The surface this binder covers centers on an exposed β-strand of the target, flanked by a largely hydrophobic helical patch and by proline-containing loops. The target is an anthrax toxin lethal/edema factor N-/C-terminal domain-containing protein from Planctomycetota, possibly a single domain of it.

Target sequence: MVSRQLMKDDEEATERALDLLERQLEHIIRNVPAPVVEYLRTVPLWFSPVYPAARPTAEYHPDPEWLRHHGRPLALTQCIEFTNIDIFERETRRMPVFAFHELAHAYHDQVLGFDNPQVQAAYRHALEQKLYEHVLRRHGDGRSTVERAYAMDNAREYFAETSEAMFGQNDFYPFTREELREHDPTMYRLLEELWLCHPAPCRPRDKSPIKGHP

Starting minibinder, 72 residues: QIARFYVYFIWWDNKGTIYVFVFDGLSPDMSDDEQEEAYREVQRLRREFVERDRDRDRDRDRRRRRDRDRDR

All structures here are modeled, and every verdict on binding is predicted from them, not measured.

The binder's first strand pairs with the target's strand through backbone hydrogen bonds, from binder Tyr8 to target Phe47 and from binder Ile10 to target Leu45. Its second strand and helix cover the surroundings. Each trial makes substitutions in the parent sequence, meaning the best design so far.

## Trial 1: V7Y and A38L

When introduced into this binder, V7Y and A38L impair predicted binding. On the first strand, Val7 rests against target Trp46 and Ser48. Tyrosine also reaches target Pro49 and Pro73 and hydrogen-bonds to Tyr51, while Leu38, on the binder's helix, finds no steady partner. The binder shifts and loses a backbone hydrogen bond to target Gly71, so making room for the ring may cost more than it gains.

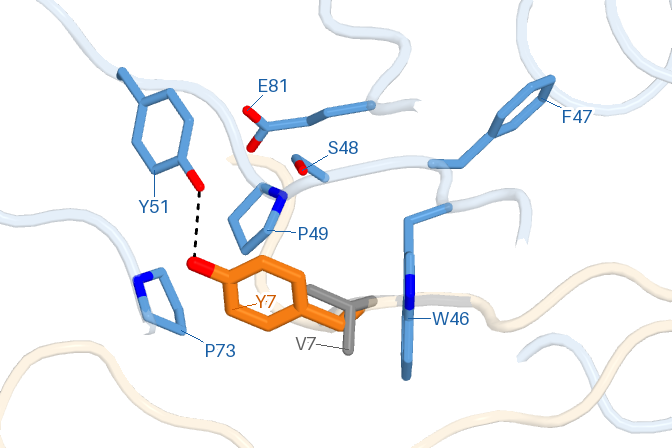
V7Y near target Trp46, Ser48 and Tyr51, with the old side chain gray, the new one orange and target residues blue. Each close-up shows one of several predicted models, with close polar atoms joined by dashes; the text goes by what most predictions agree on, which may be fewer bonds.

## Trial 2: I18P and Y39R

With I18P and Y39R, the binder is predicted to hold the target far less firmly. Ile18, on the second strand, touches target Leu18 and makes a backbone hydrogen bond to Glu22. Proline, which has no amide hydrogen, loses both interactions. On the helix, Arg39 lies against target Leu74 and Ala75, abandoning the tyrosine's contacts with Ser208, Pro209 and Ile210. Either substitution could be responsible.

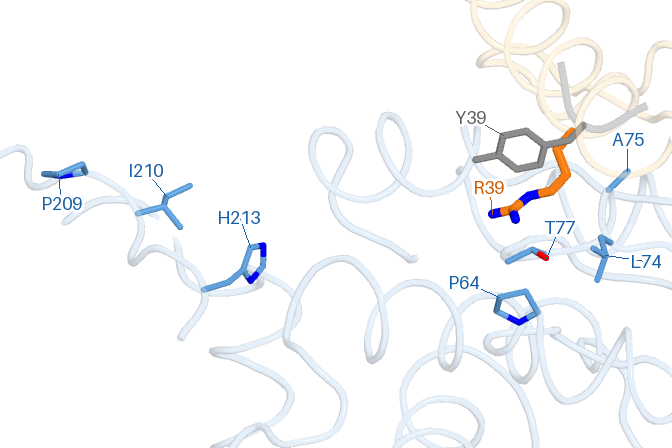
Y39R with target Leu74, Ala75, Pro209 and Ile210.

## Trial 3: I10T and D57E

Here is how the I10T and D57E variant fares: its computed binding is far worse. Binder Ile10 sits among target Leu18, Leu21, Leu45 and Phe47. Threonine keeps the backbone hydrogen bond but loses this packing, probably because it is too small and polar. On the helix, Glu57 escapes the aspartate's like-charge approach to target Glu38, without rescuing the pair.

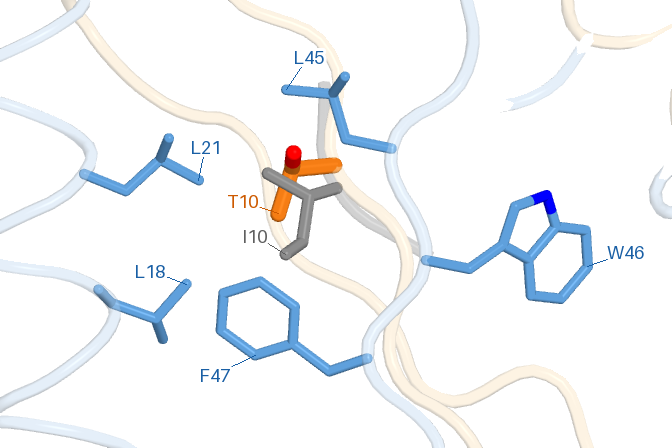
I10T with target Leu18, Leu21, Leu45 and Phe47.

## Trial 4: D13E and P28E

Introducing D13E and P28E impairs modeled binding. First-strand position 13 only grazes target Ile29 and Arg41 with either side chain, and loop position 28 loses its faint contact with target Gly71. The binder moves, giving up hydrogen bonds to target Glu22 and Gly71. Perhaps the rigid proline helps set the loop's shape.

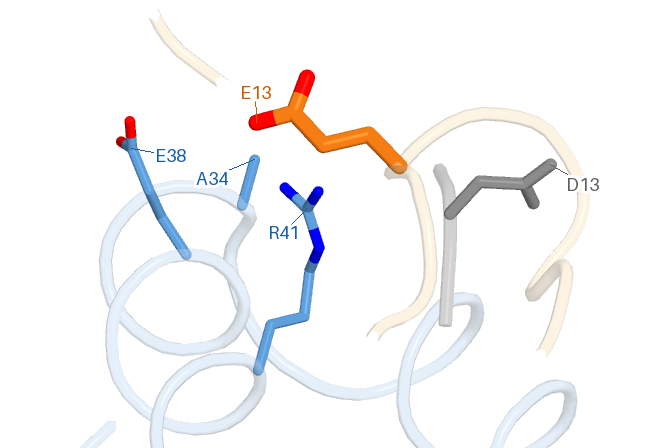
D13E near target Glu38 and Arg41, with the old binder laid onto the new pose.

## Trial 5: D13E and A38E

With D13E and A38E, the binder is expected to grip far less firmly. In the parent sequence, Asp13 skims target Ile29 and Arg41, and Ala38 skims target Ala75. The variant cannot be placed reliably on the target, so contacts cannot explain the result.

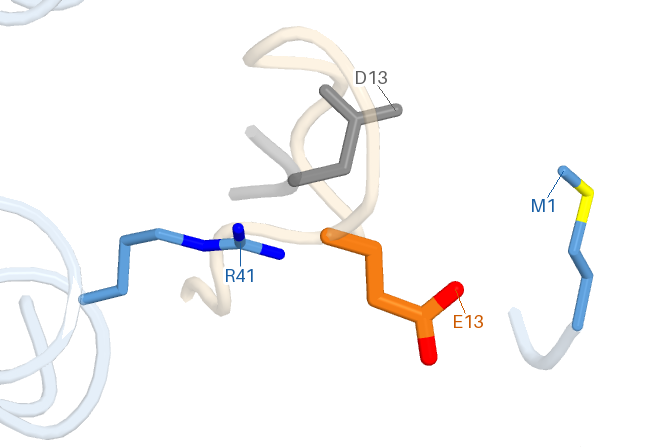
D13E with target Met1 and Arg41.

## Trial 6: F9H and V42A

Consider the F9H and V42A variant: it is predicted to bind far worse. Strand residue Phe9 and helix residue Val42 both lean on target Trp46. Their replacements still do, but lose target Pro44 and Ala75 respectively, and the binder shifts. A more polar ring and a shorter side chain may together cover the tryptophan poorly.

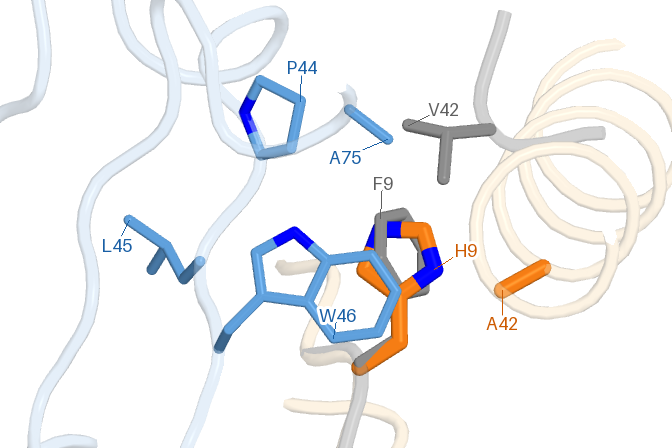
F9H and V42A with target Pro44, Trp46 and Ala75.

## Trial 7: F5Y and F9L

When introduced together, F5Y and F9L improve predicted binding. On the first strand, Tyr5 keeps target Pro49 but loses Tyr51, and Leu9 keeps target Trp46 but loses Pro44. Leucine preserves a nonpolar neighbor for the tryptophan, yet the contacts do not explain the gain, and neither substitution can be credited alone. This variant replaces the starting design as the parent sequence.

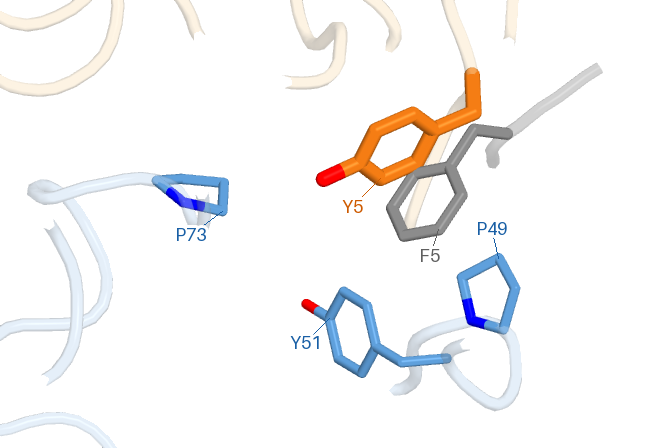
F5Y with target Pro49, Tyr51 and Pro73.

## Trial 8: V7L and P28G

With V7L and P28G, the modeled hold on the target is far weaker. Leu7 touches target Trp46 and Ser48 as valine does, and Gly28, like proline, only brushes the target loop around Gly71. Binder Met30 and Gln35 both lose target Pro73. Glycine may loosen the binder's loop, or leucine may suit the strand less well than β-branched valine.

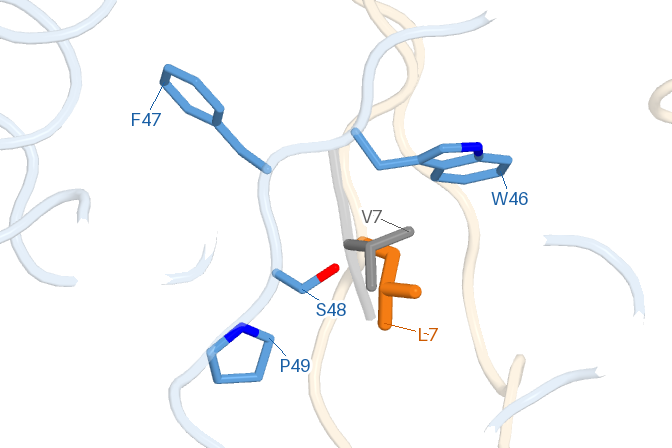
V7L with target Trp46, Phe47, Ser48 and Pro49.

## Trial 9: V7L and Y39R

Take the V7L and Y39R variant: its predicted binding is far worse. Leu7 adds a contact with target Pro49, while Arg39 trades target Pro209 and Ile210 for Leu74 and Thr77, and the binder shifts. Both arginine variants release the same loop, suggesting that it prefers a flat ring to a flexible, charged chain.

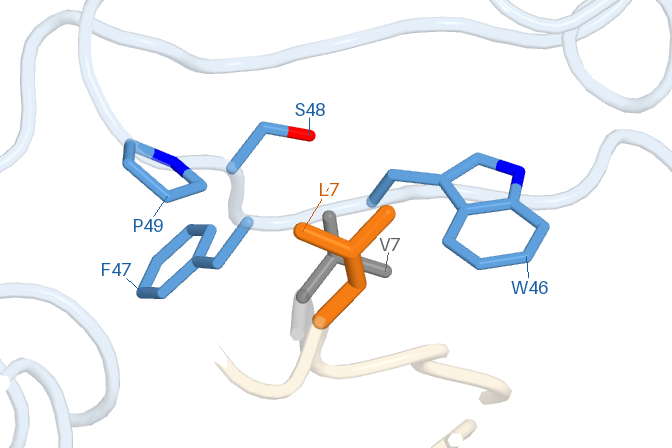
V7L beside target Trp46, Ser48 and Pro49.

## Trial 10: V7L and Q35N

Placed in this binder, V7L and Q35N greatly impair computed binding. Leu7 keeps target Ser48 but loses Trp46. On the helix, Asn35 retains the glutamine's contacts with target Pro73 and Leu74 and adds a hydrogen bond to the Arg72 backbone. Suspicion falls on V7L, now shared by three large setbacks, although it is not tested alone.

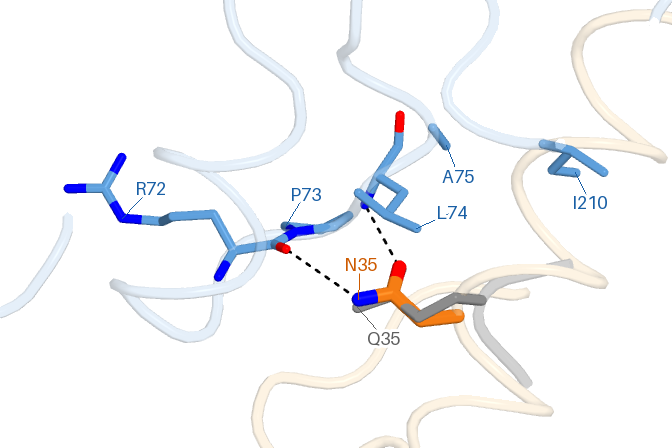
Q35N with target Arg72, Pro73 and Leu74.

## Trial 11: K15R and Q35N

With K15R and Q35N, the binder is predicted to hold the target about as firmly. Loop position 15 stays positive and only grazes target Glu26 and Ile29. Asn35 loses target Pro73 but still hydrogen-bonds to the Leu74 backbone. The shorter amide seems tolerable, which strengthens the case against V7L. The parent sequence is unchanged.

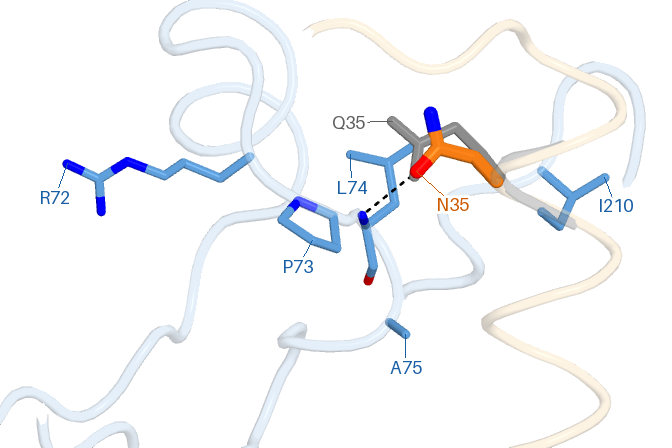
Q35N beside target Pro73, Leu74 and Ile210.

## Trial 12: E36Q and V42F

Here is how the E36Q and V42F variant fares: its modeled binding is far worse. On the helix, Gln36 gives up the glutamate's contact with target Ile210, while Phe42 reaches target Pro44 as well as Trp46. The binder shifts, possibly to accommodate the ring. Together with trial 6, this hints that position 42 suits a medium-sized side chain.

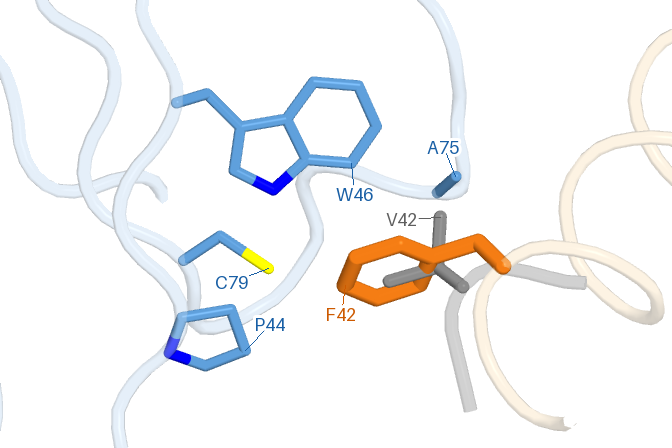
V42F with target Pro44, Trp46 and Ala75.

## Trial 13: L9F and F49V

Introducing L9F and F49V sharply impairs predicted binding. Phe9 keeps target Trp46 and regains Pro44, but binder Trp11 loses that proline. On the helix, Val49 lacks the phenylalanine's light touch on target Arg41. Leucine may fit better at position 9, or Phe49 may support the binder's fold; the trial cannot separate these possibilities.

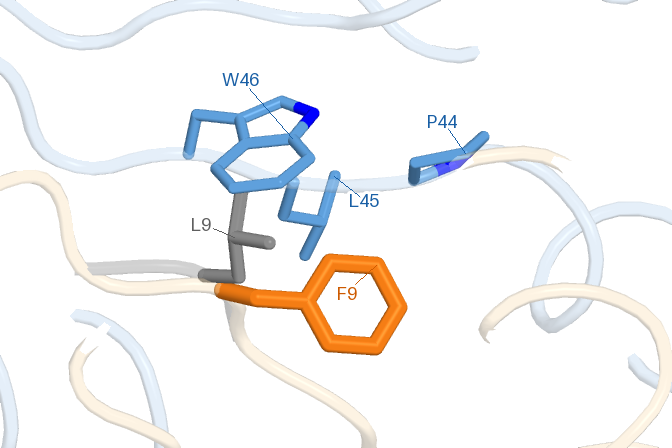
L9F with target Pro44, Leu45 and Trp46.

## Trial 14: Y6T and Y8F

With Y6T and Y8F, the binder is predicted to hold the target more firmly. Phe8 loses the tyrosine's contact with target Met7 but keeps Thr14 and the backbone pairing with Phe47. Binder position 6 remains peripheral, near target Pro49. Elsewhere, binder Tyr5, Phe23 and Gln35 pick up target Tyr51, Trp46 and Ile210 respectively. Threonine's preference for strands may help, as may removing a hydroxyl beside target Phe47. Both substitutions join the parent sequence.

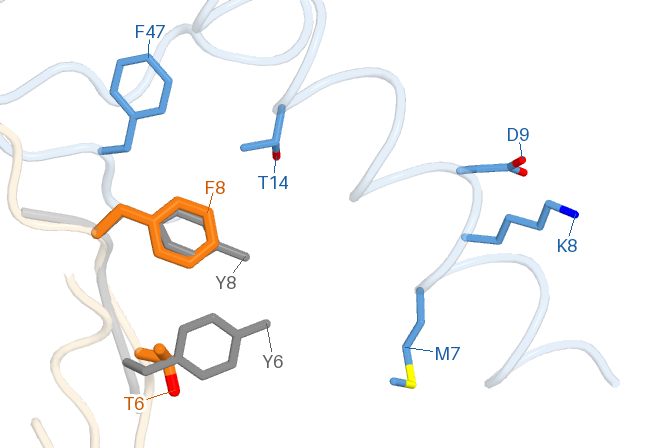
Y6T and Y8F with target Met7, Asp9, Thr14 and Phe47.

## Trial 15: T17R and R46I

Consider the T17R and R46I variant: it is expected to bind far worse. Second-strand position 17 only skims target Glu22 before and after, and helix position 46 has no steady partner in either design. Nevertheless, the binder shifts, and its Tyr5, Trp11 and Phe23 lose contacts. The effect may be indirect, since the local contacts do not explain it.

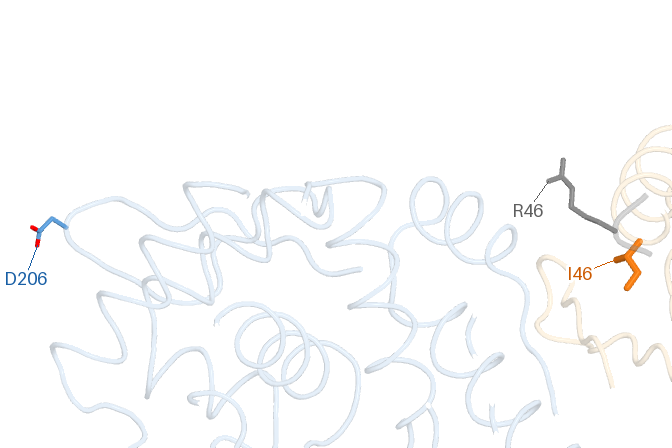
R46I with target Asp206.

## What this target wants

The best design comes from trial 14 and carries F5Y, Y6T, Y8F and F9L. Its interface is modeled with confidence, and its predicted binding is far better than the starting design's.

Final sequence: QIARYTVFLIWWDNKGTIYVFVFDGLSPDMSDDEQEEAYREVQRLRREFVERDRDRDRDRDRRRRRDRDRDR

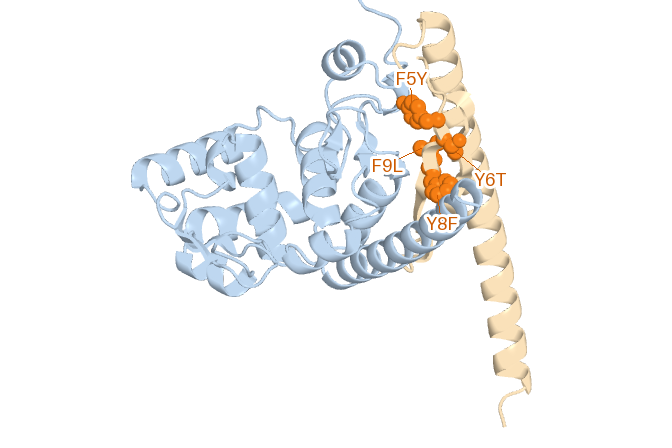
The final complex, with the target pale blue, the binder pale orange and side chains that differ from the start as orange spheres.

Because substitutions come in pairs, preferences at single positions are inferences. The predictions favor a binder strand that pairs with target Leu45 and Phe47 and presents nonpolar side chains: compact Val7, aromatic Phe8, Leu9 against target Trp46, and Ile10 and Trp12 against the target's helices. Binder Ile18 extends that packing and supplies a backbone hydrogen bond.

On the binder's helix, they favor an amide at position 35 to bond with the target's Leu74 backbone, Tyr39 against target Pro209 and Ile210, and medium-sized Val42 beside target Trp46. They argue against extra bulk at binder position 7, polar residues at 9 or 10, proline at 18, arginine at 39, and replacing Pro28. Even peripheral substitutions deserve caution, since they can shift the whole modeled interface.